Redesigning a nanobody against a peptidyl-tRNA hydrolase

The target is a peptidyl-tRNA hydrolase from the Myxobolidae, possibly a single domain of the full protein. The site of interest is a largely helical patch that mixes greasy and acidic side chains, and the binder is a 125-residue nanobody.

Target sequence: MCEKLVQYILLREDLIVSKSWTWGALIAQACHASTACIHTYYDDPYTMDYLMNLDHMTKIVLKLKDGDNLTQYENILDSRNLKYYSWIERPENIKTCLATKPYPKTMVQDIFRCLKLFN

Starting nanobody: EVQLVESGGGLVEAGGSLRLSCVASGLSIDGYNMAWFRQVPGQEREFVSHISPAGYYTYYADSVKGRFTISRDNAKNAMYLQMNELKPDDTAVYYCAAERRLRRPATPPSDYDFWGQGTQVTVSS

The predicted pose of the binder on its target:
């Protein structure tokens, strides 16, 4: 197996930078989106393979500027028929984080080339 | 009713090649780990190879590694075993098998829920 299965996590930076969210709340959003996506696509072959080797579950966490930026990536993923889960946080009723279904990195990495790692 | 049907067996000279197919009906293999086993009369079934649902993880018995290649085509509901550099010791009935419960390669026959009827492979010297 030369190619790695990855889950991309696109997380709104403005929540911590502009909206005074704590790091714990921000991290929880990524956890929510990731868990929900895996659950939603649990019977999908890529998800099953991704979970086959728990010691090697790779996630790539990238910055989104804001909610409009998140919606932009939803539209791109939809146009490519690629599966994801966007987490809506309550009580705010805003999308905070998008997690893709696991995919081969080379299949999807071009979509995210303009995004920076969340450092 | 779930059926796994093997084909592609036959007689081949040592050093030759065969390609086995397993076509499923009554289940969609894309949700299953798939495997090949083989059996010589009077012996227990021997693990040959395993492939994960999306095909990203393959596993081989040491005796066939480098000579056999497992693959799957979920759109055709089929699994394959390309057998190269065949030896007389590869002579056996080859079975395809399916299981869903395990996330890691499963090698004991008791872990598999569905089995094919087998196809004979005979390698002459």
């Amino acid at each position: 197996m030369c190619e790695k299965l990855v889950q991309y996590i696109l997380l709104r930076e403005d929540l911590i930078v502009s909206k005074s969210w704590t790091w714990g709340a921000l991290i929880a959003q990524a956890c929510h989106a990731s868990t929900a996506c895996i659950h939603t696509y649990y019977d999908d072959p890529y998800t099953m393979d991704y979970l086959m080797n728990l010691d090697h579950m790779t996630k790539i966490v990238l910055k989104l500027k804001d909610g409009d930026n998140l919606t932009q990536y939803e539209n791109i993923l939809d146009s490519r028929n690629l599966k994801y889960y966007s987490w809506i946080e309550r009580p705010e009723n805003i999308k905070t984080c998008l997690a893709t279904k696991p995919y081969p990195k080379t299949m999807v990495q071009d979509i995210f080339r303009c995004l920076k790692l969340f450092n | 009713e779930v059926q796994l049907v093997e084909s592609g067996g036959g007689l081949v000279e040592a050093g030759g090649s065969l390609r086995l197919s397993c076509v499923a009906s009554g289940l969609s293999i894309d949700g299953y780990n798939m495997a090949w086993f083989r059996q010589v009369p009077g012996q227990e079934r021997e693990f040959v190879s395993h492939i994960s649902p999306a095909g990203y993880y393959t596993y081989y018995a040491d005796s066939v590694k480098g000579r056999f290649t497992i693959s799957r085509d979920n759109a055709k509901n089929a699994m394959y075993l390309q057998m190269n550099e065949l030896k007389p010791d590869d002579t056996a009935v080859y079975y395809c098998a399916a299981e869903r419960r395990l996330r890691r390669p499963a090698t004991p026959p008791s872990d598999y829920d569905f089995w094919g009827q087998g196809t004979q492979v005979t390698v002459s010297s």

Every structure here is computed, and every verdict on binding is a prediction drawn from those models, with nothing measured. Residues are numbered sequentially along each chain, without an antibody numbering scheme.

The target presents Pro45, Tyr46, Met48, Asp49 and Met52 on a helical surface, bordered by loop residues including Glu3, Leu5, Tyr42, Asp43, Asn53 and Pro104. The starting nanobody meets this patch mainly with its CDR2 loop, from Ser52 to Tyr57. Its Asp30, in CDR1, rests on target Pro45, and its Arg100, in CDR3, forms a salt bridge with target Asp43. Each step mutates the best design so far and is compared with it.

Q: How should P105L rank against the starting design in binding the target?

A: About level, by prediction. The binder's Pro105, in CDR3, only grazes target Met52, and leucine makes no lasting contact. There seems to be little to lose here, and the starting design stays.

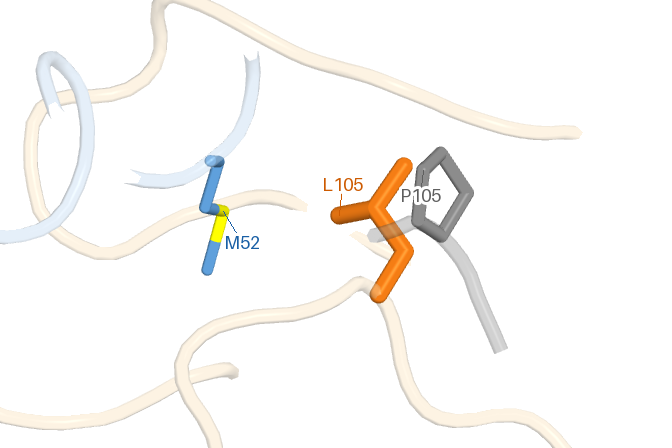
P105L beside target Met52, with the old side chain in gray, the new one in orange and target residues in blue. Dashes in these pictures mark polar contacts in a single prediction; the text follows the consensus of the predictions, so the two can differ.

Q: Does A54K compromise binding?

A: Yes, predicted binding is badly compromised. The binder's Ala54 nestles against target Pro45, Tyr46 and Asp49, and its backbone hydrogen-bonds to Asp49. With lysine, the model cannot place the nanobody reliably. A positive charge near an aspartate sounds attractive, but the long side chain probably does not fit.

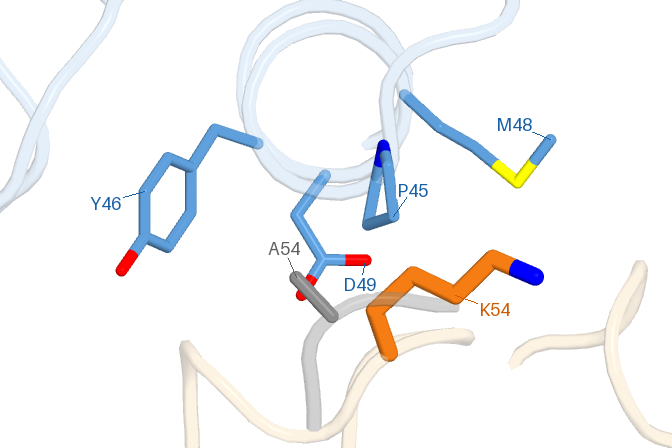
A54K among target Pro45, Tyr46, Met48 and Asp49.

Q: Do N33A, A54K and G55K together compromise recognition of the target?

A: Yes, modelled recognition is far poorer. The binder's Asn33, in CDR1, brushes target Met52, while Ala54 and Gly55 both make backbone hydrogen bonds to target Asp49. The variant has no convincing bound arrangement. A54K did that alone, so this says little about the other two mutations.

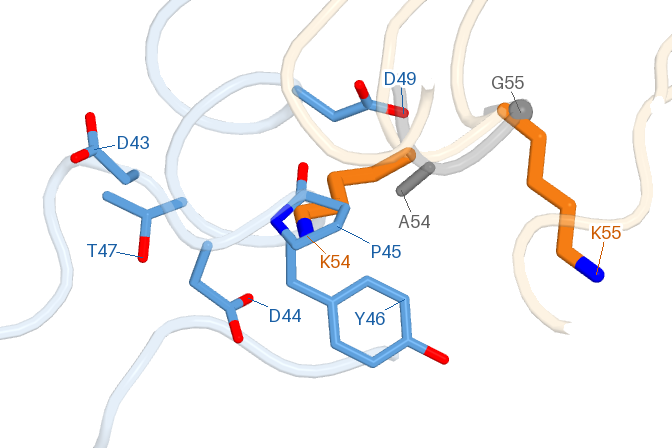
A54K and G55K laid onto the earlier design's pose, near target Asp43, Pro45, Tyr46 and Asp49.

Q: Does binding get worse or better with G55L?

A: Worse, the prediction says. The binder's Gly55 contributes a backbone hydrogen bond to target Asp49, and with leucine the docking becomes uncertain. Glycine allows backbone shapes and close approaches that other residues resist, which may be what this loop needs.

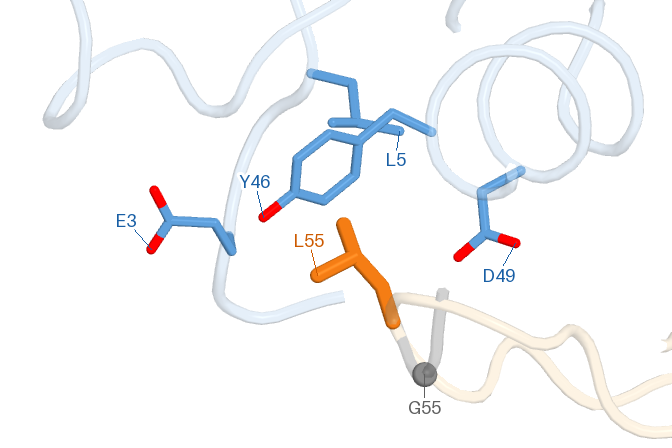
G55L near target Glu3, Leu5, Tyr46 and Asp49.

Q: Is R104A favourable or unfavourable for binding?

A: Neither; it is predicted to be about neutral. The binder's Arg104, in CDR3, lightly touches target Met52, and alanine does the same. The long, charged side chain apparently adds little. The mutation is not kept.

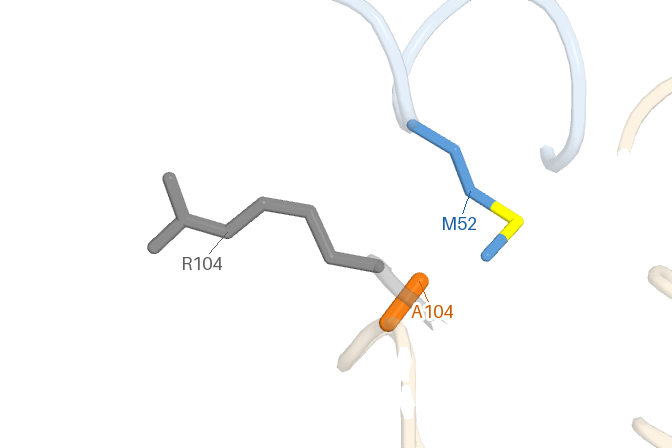
R104A beside target Met52.

Q: Does Y56F hurt or help binding?

A: It helps in the model. The binder's Tyr56 lies against target Glu3, Leu5, Tyr46, Asp49 and Pro104, with a backbone hydrogen bond to Asp49. Phenylalanine retains all of this, so the contacts alone do not explain the gain. Plausibly, a partly greasy niche prefers a ring with no hydroxyl to bury. Y56F is carried forward.

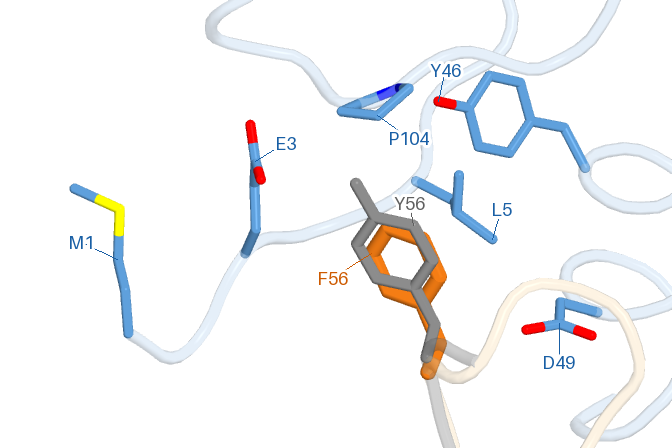
Y56F among target Glu3, Leu5, Tyr46, Asp49 and Pro104.

Q: Where should A54S with Y57L rank against the best design so far?

A: Below it in predicted binding. Serine at binder position 54 adds a hydrogen bond to target Asp49. But where the binder's Tyr57 lay across target Asp49, Met52 and Asn53, leucine only skims the first two. Gly55 also loses its hydrogen bond, and Phe56 its packing on target Tyr46 and Asp49. The whole loop seems to sit less well, though either mutation could be responsible.

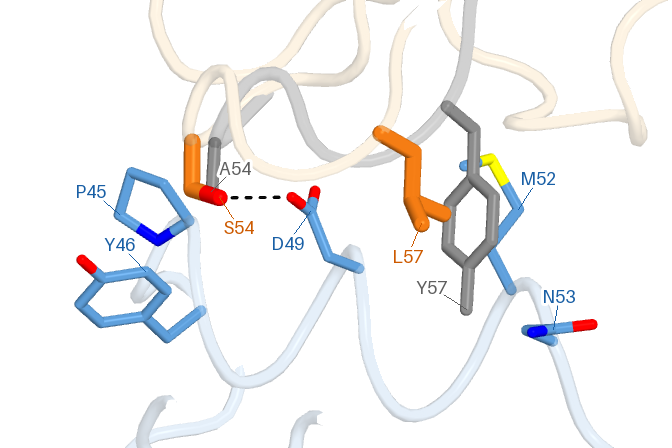
A54S and Y57L with target Pro45, Tyr46, Asp49, Met52 and Asn53.

Q: Is binding compromised by Y32R?

A: Yes, severely, according to the prediction. The binder's Tyr32, in CDR1, has no stable contact with the target, yet arginine leaves the complex without a dependable pose. The contacts offer no explanation; an indirect effect on the binder's loops is possible.

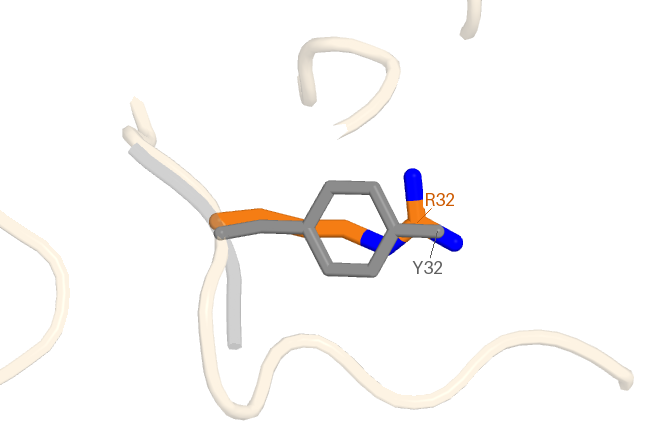
Y32R, with no target residue close enough to draw.

Q: Do G31N and N33F compromise recognition of the target?

A: No, predicted recognition improves. In CDR1, Gly31 grazes target Met48, and asparagine grazes Asp43 as well. Phenylalanine at 33 turns a glancing touch on target Met52 into real packing, although the binder's Asp30 eases off target Pro45. An aromatic ring suits methionine's flexible, nonpolar side chain, but this step cannot divide the credit. Both mutations are kept.

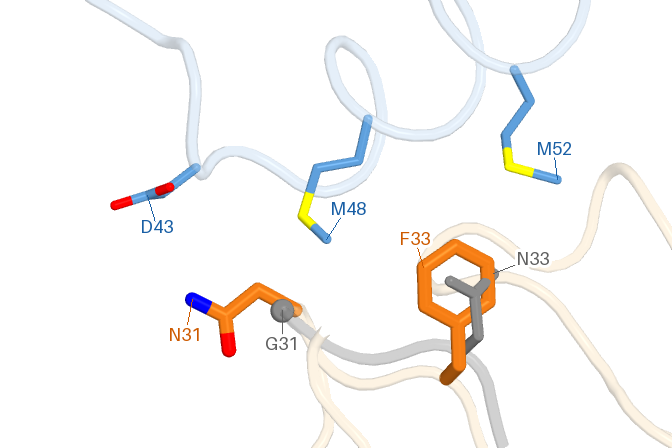
G31N and N33F with target Asp43, Met48 and Met52.

Q: Is binding better or worse with D30N and Y57N?

A: Worse, as modelled. Binder position 30 just brushes target Pro45 either way. Asparagine at 57 hydrogen-bonds to the backbone of target Asp49 and still meets Met52, but gives up tyrosine's packing on Asp49 and Asn53. The binder's Phe33 gains contact with target Met48. The likeliest reading is that these gains cannot replace a broad ring, though Y57N is not tested alone.

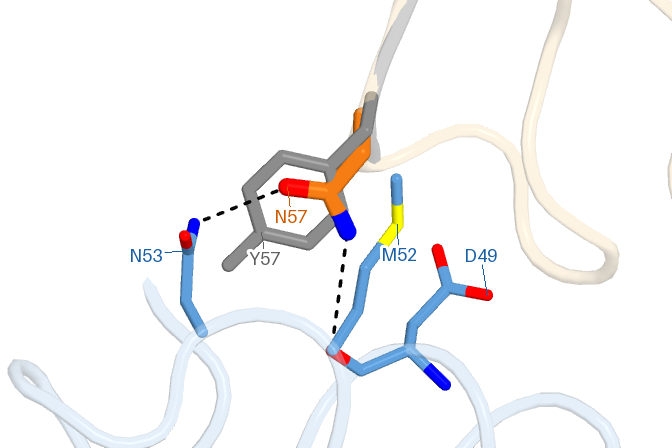
Y57N beside target Asp49, Met52 and Asn53.

Q: Is the combination of D30Y, A54L and Y57D favourable or unfavourable?

A: Strongly unfavourable for predicted binding. The binder's Tyr30 now packs against target Pro45, Leu54 keeps alanine's contacts, Phe33 reaches target Met48, and Arg101 engages target Tyr42 and Asp43. However, Asp57 holds only Met52, and the binder's Phe56 loses target Tyr46. Crowding at 54 and a negative charge near target Asp49 are both plausible causes. New contacts do not guarantee a better design.

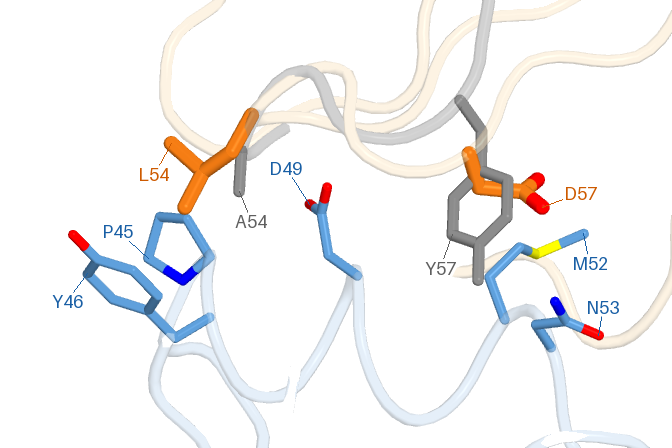
A54L and Y57D with target Pro45, Tyr46, Asp49, Met52 and Asn53.

Q: Do A54V, G55D and L102N hurt or help?

A: They hurt predicted binding a great deal, and no reliable pose emerges. Beforehand, the binder's Ala54 and Gly55 grip target Asp49 through their backbones, and Leu102, in CDR3, leans on target Tyr42. The variant adds bulk to CDR2, puts an acid near an acid and makes a greasy contact polar. Any of these could matter.

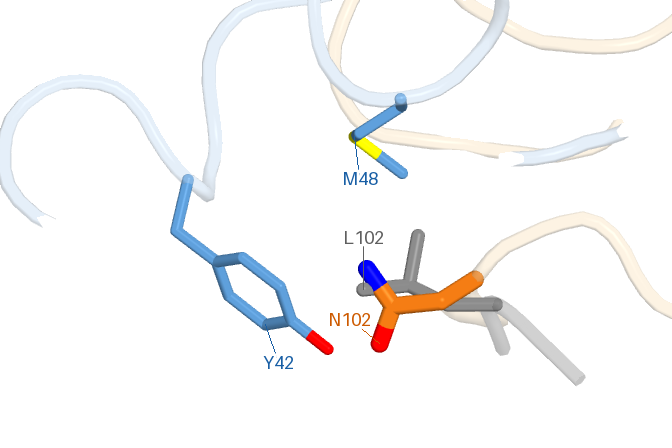
L102N laid onto the earlier design's pose, near target Tyr42 and Met48.

Q: How should P108E rank against the best design so far?

A: Roughly level in computed binding. Neither proline nor glutamate at this CDR3 position holds on to the target. Elsewhere, the binder's Phe33 picks up target Met48 and Arg103 hydrogen-bonds to target Tyr42, without a clear benefit. The mutation is left behind.

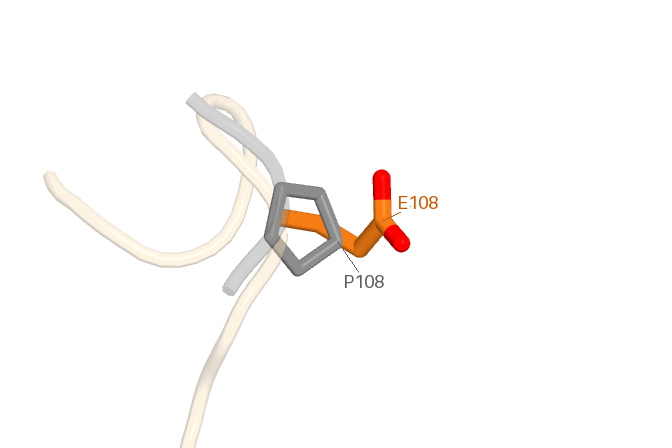
P108E, with no target residue close enough to draw.

Q: Do Y32R, T58K and D111Y compromise binding?

A: No, they are predicted to strengthen it, and all three are carried forward. These binder positions, in CDR1, CDR2 and CDR3 respectively, make no sustained target contact before or after, so contacts do not account for the result. Each mutation makes the binder's net charge more positive, which might suit an acidic site. Yet Y32R alone was very damaging in an earlier design, so charge cannot be the whole story, and its effect seems to depend on the surrounding sequence.

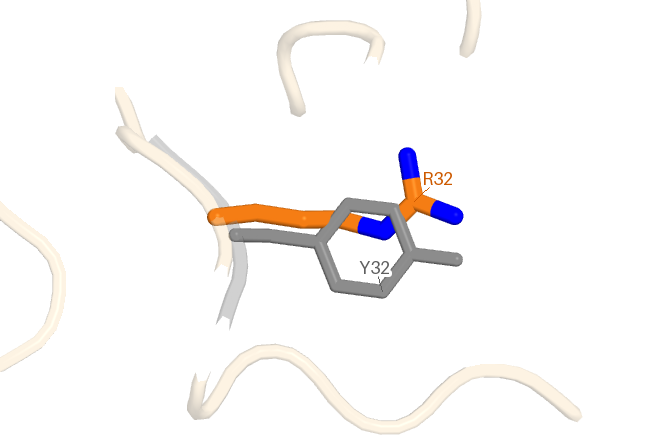
Y32R, with no target residue near enough to be shown.

Q: Does F33L compromise recognition of the target?

A: Yes, modelled recognition drops sharply. The binder's Phe33 presses on target Met52, whereas leucine hardly reaches it. The binder's Pro105, which by now packs against that methionine, loses its hold too, and a new contact from Ser52 does not compensate. This single mutation suggests that being greasy is not enough: the ring's size and shape matter.

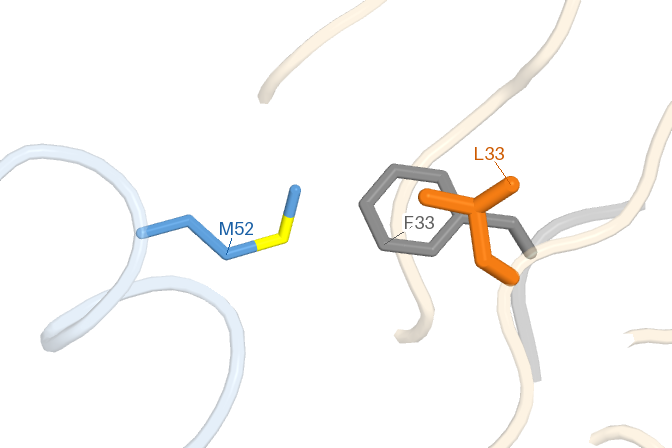
F33L beside target Met52.

Q: Does binding get worse or better with D30R, P53M and F56K?

A: Much worse, the model predicts. The binder's Asp30 is only marginally on target Pro45, but Pro53 sits against target Pro45 and Met48, and Phe56 fills the niche by Leu5, Tyr46 and Pro104. The variant cannot be docked with confidence. Losing both a rigid proline and a well-seated ring is a likely cause, though the mutations cannot be separated.

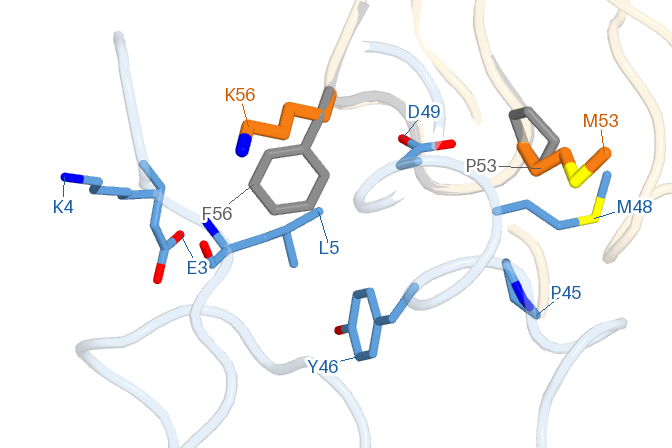
F56K and P53M laid onto the earlier design's pose, near target Glu3, Leu5, Pro45, Tyr46, Met48 and Asp49.

Q: Are D30S and A54G favourable or unfavourable together?

A: Neither; predicted binding is about unchanged. Serine at binder position 30 brushes target Pro45 as aspartate did. Glycine at 54 gives up alanine's packing but keeps the backbone hydrogen bond to target Asp49, hinting that smallness and backbone placement matter more than the methyl group. Neither mutation is kept.

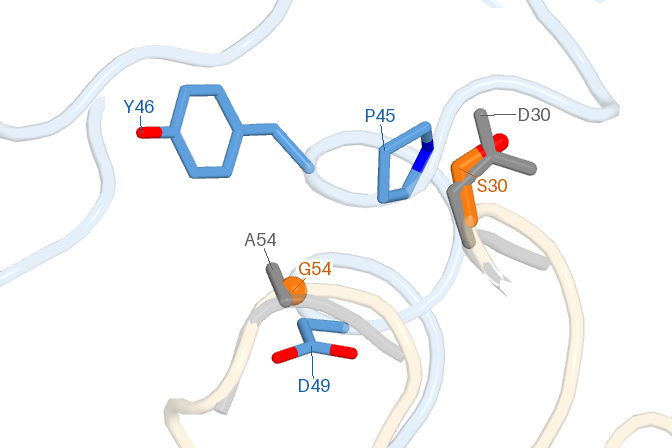
A54G and D30S with target Pro45, Tyr46 and Asp49.

The best design overall carries G31N, Y32R, N33F, Y56F, T58K and D111Y. It is predicted to bind far better than the starting nanobody, with a confidently modelled interface.

Final nanobody: EVQLVESGGGLVEAGGSLRLSCVASGLSIDNRFMAWFRQVPGQEREFVSHISPAGFYKYYADSVKGRFTISRDNAKNAMYLQMNELKPDDTAVYYCAAERRLRRPATPPSYYDFWGQGTQVTVSS

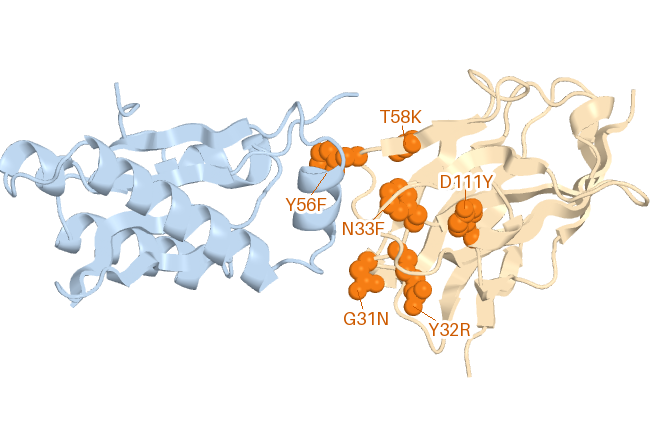
The whole final complex, with the target in pale blue, the binder in pale orange and the side chains that differ from the start as orange spheres.

For this target, the predictions favour a compact CDR2 wrapped around target Asp49. The binder's Ser52 and the backbones of Ala54, Gly55 and Phe56 hydrogen-bond to that aspartate, while Pro53 covers target Pro45 and Met48. Position 54 does best with alanine or perhaps glycine, and position 55 with glycine.

Around that core, the models favour aromatic rings on the binder: phenylalanine at 56 by target Leu5, Tyr46 and Pro104, tyrosine at 57 across Asp49, Met52 and Asn53, and phenylalanine at 33 on Met52. CDR3 completes the final interface, with Pro105 on target Met52, Arg101 and Arg103 forming salt bridges to target Asp43, and Arg103 also engaging Tyr42 and Met48. Those arginines are not tested by mutation.

The predictions argue against bulk or charge at binder positions 54 and 55, and against swapping the rings at 33, 56 or 57 for nonaromatic side chains, although at 56 and 57 that evidence comes only from combined mutations.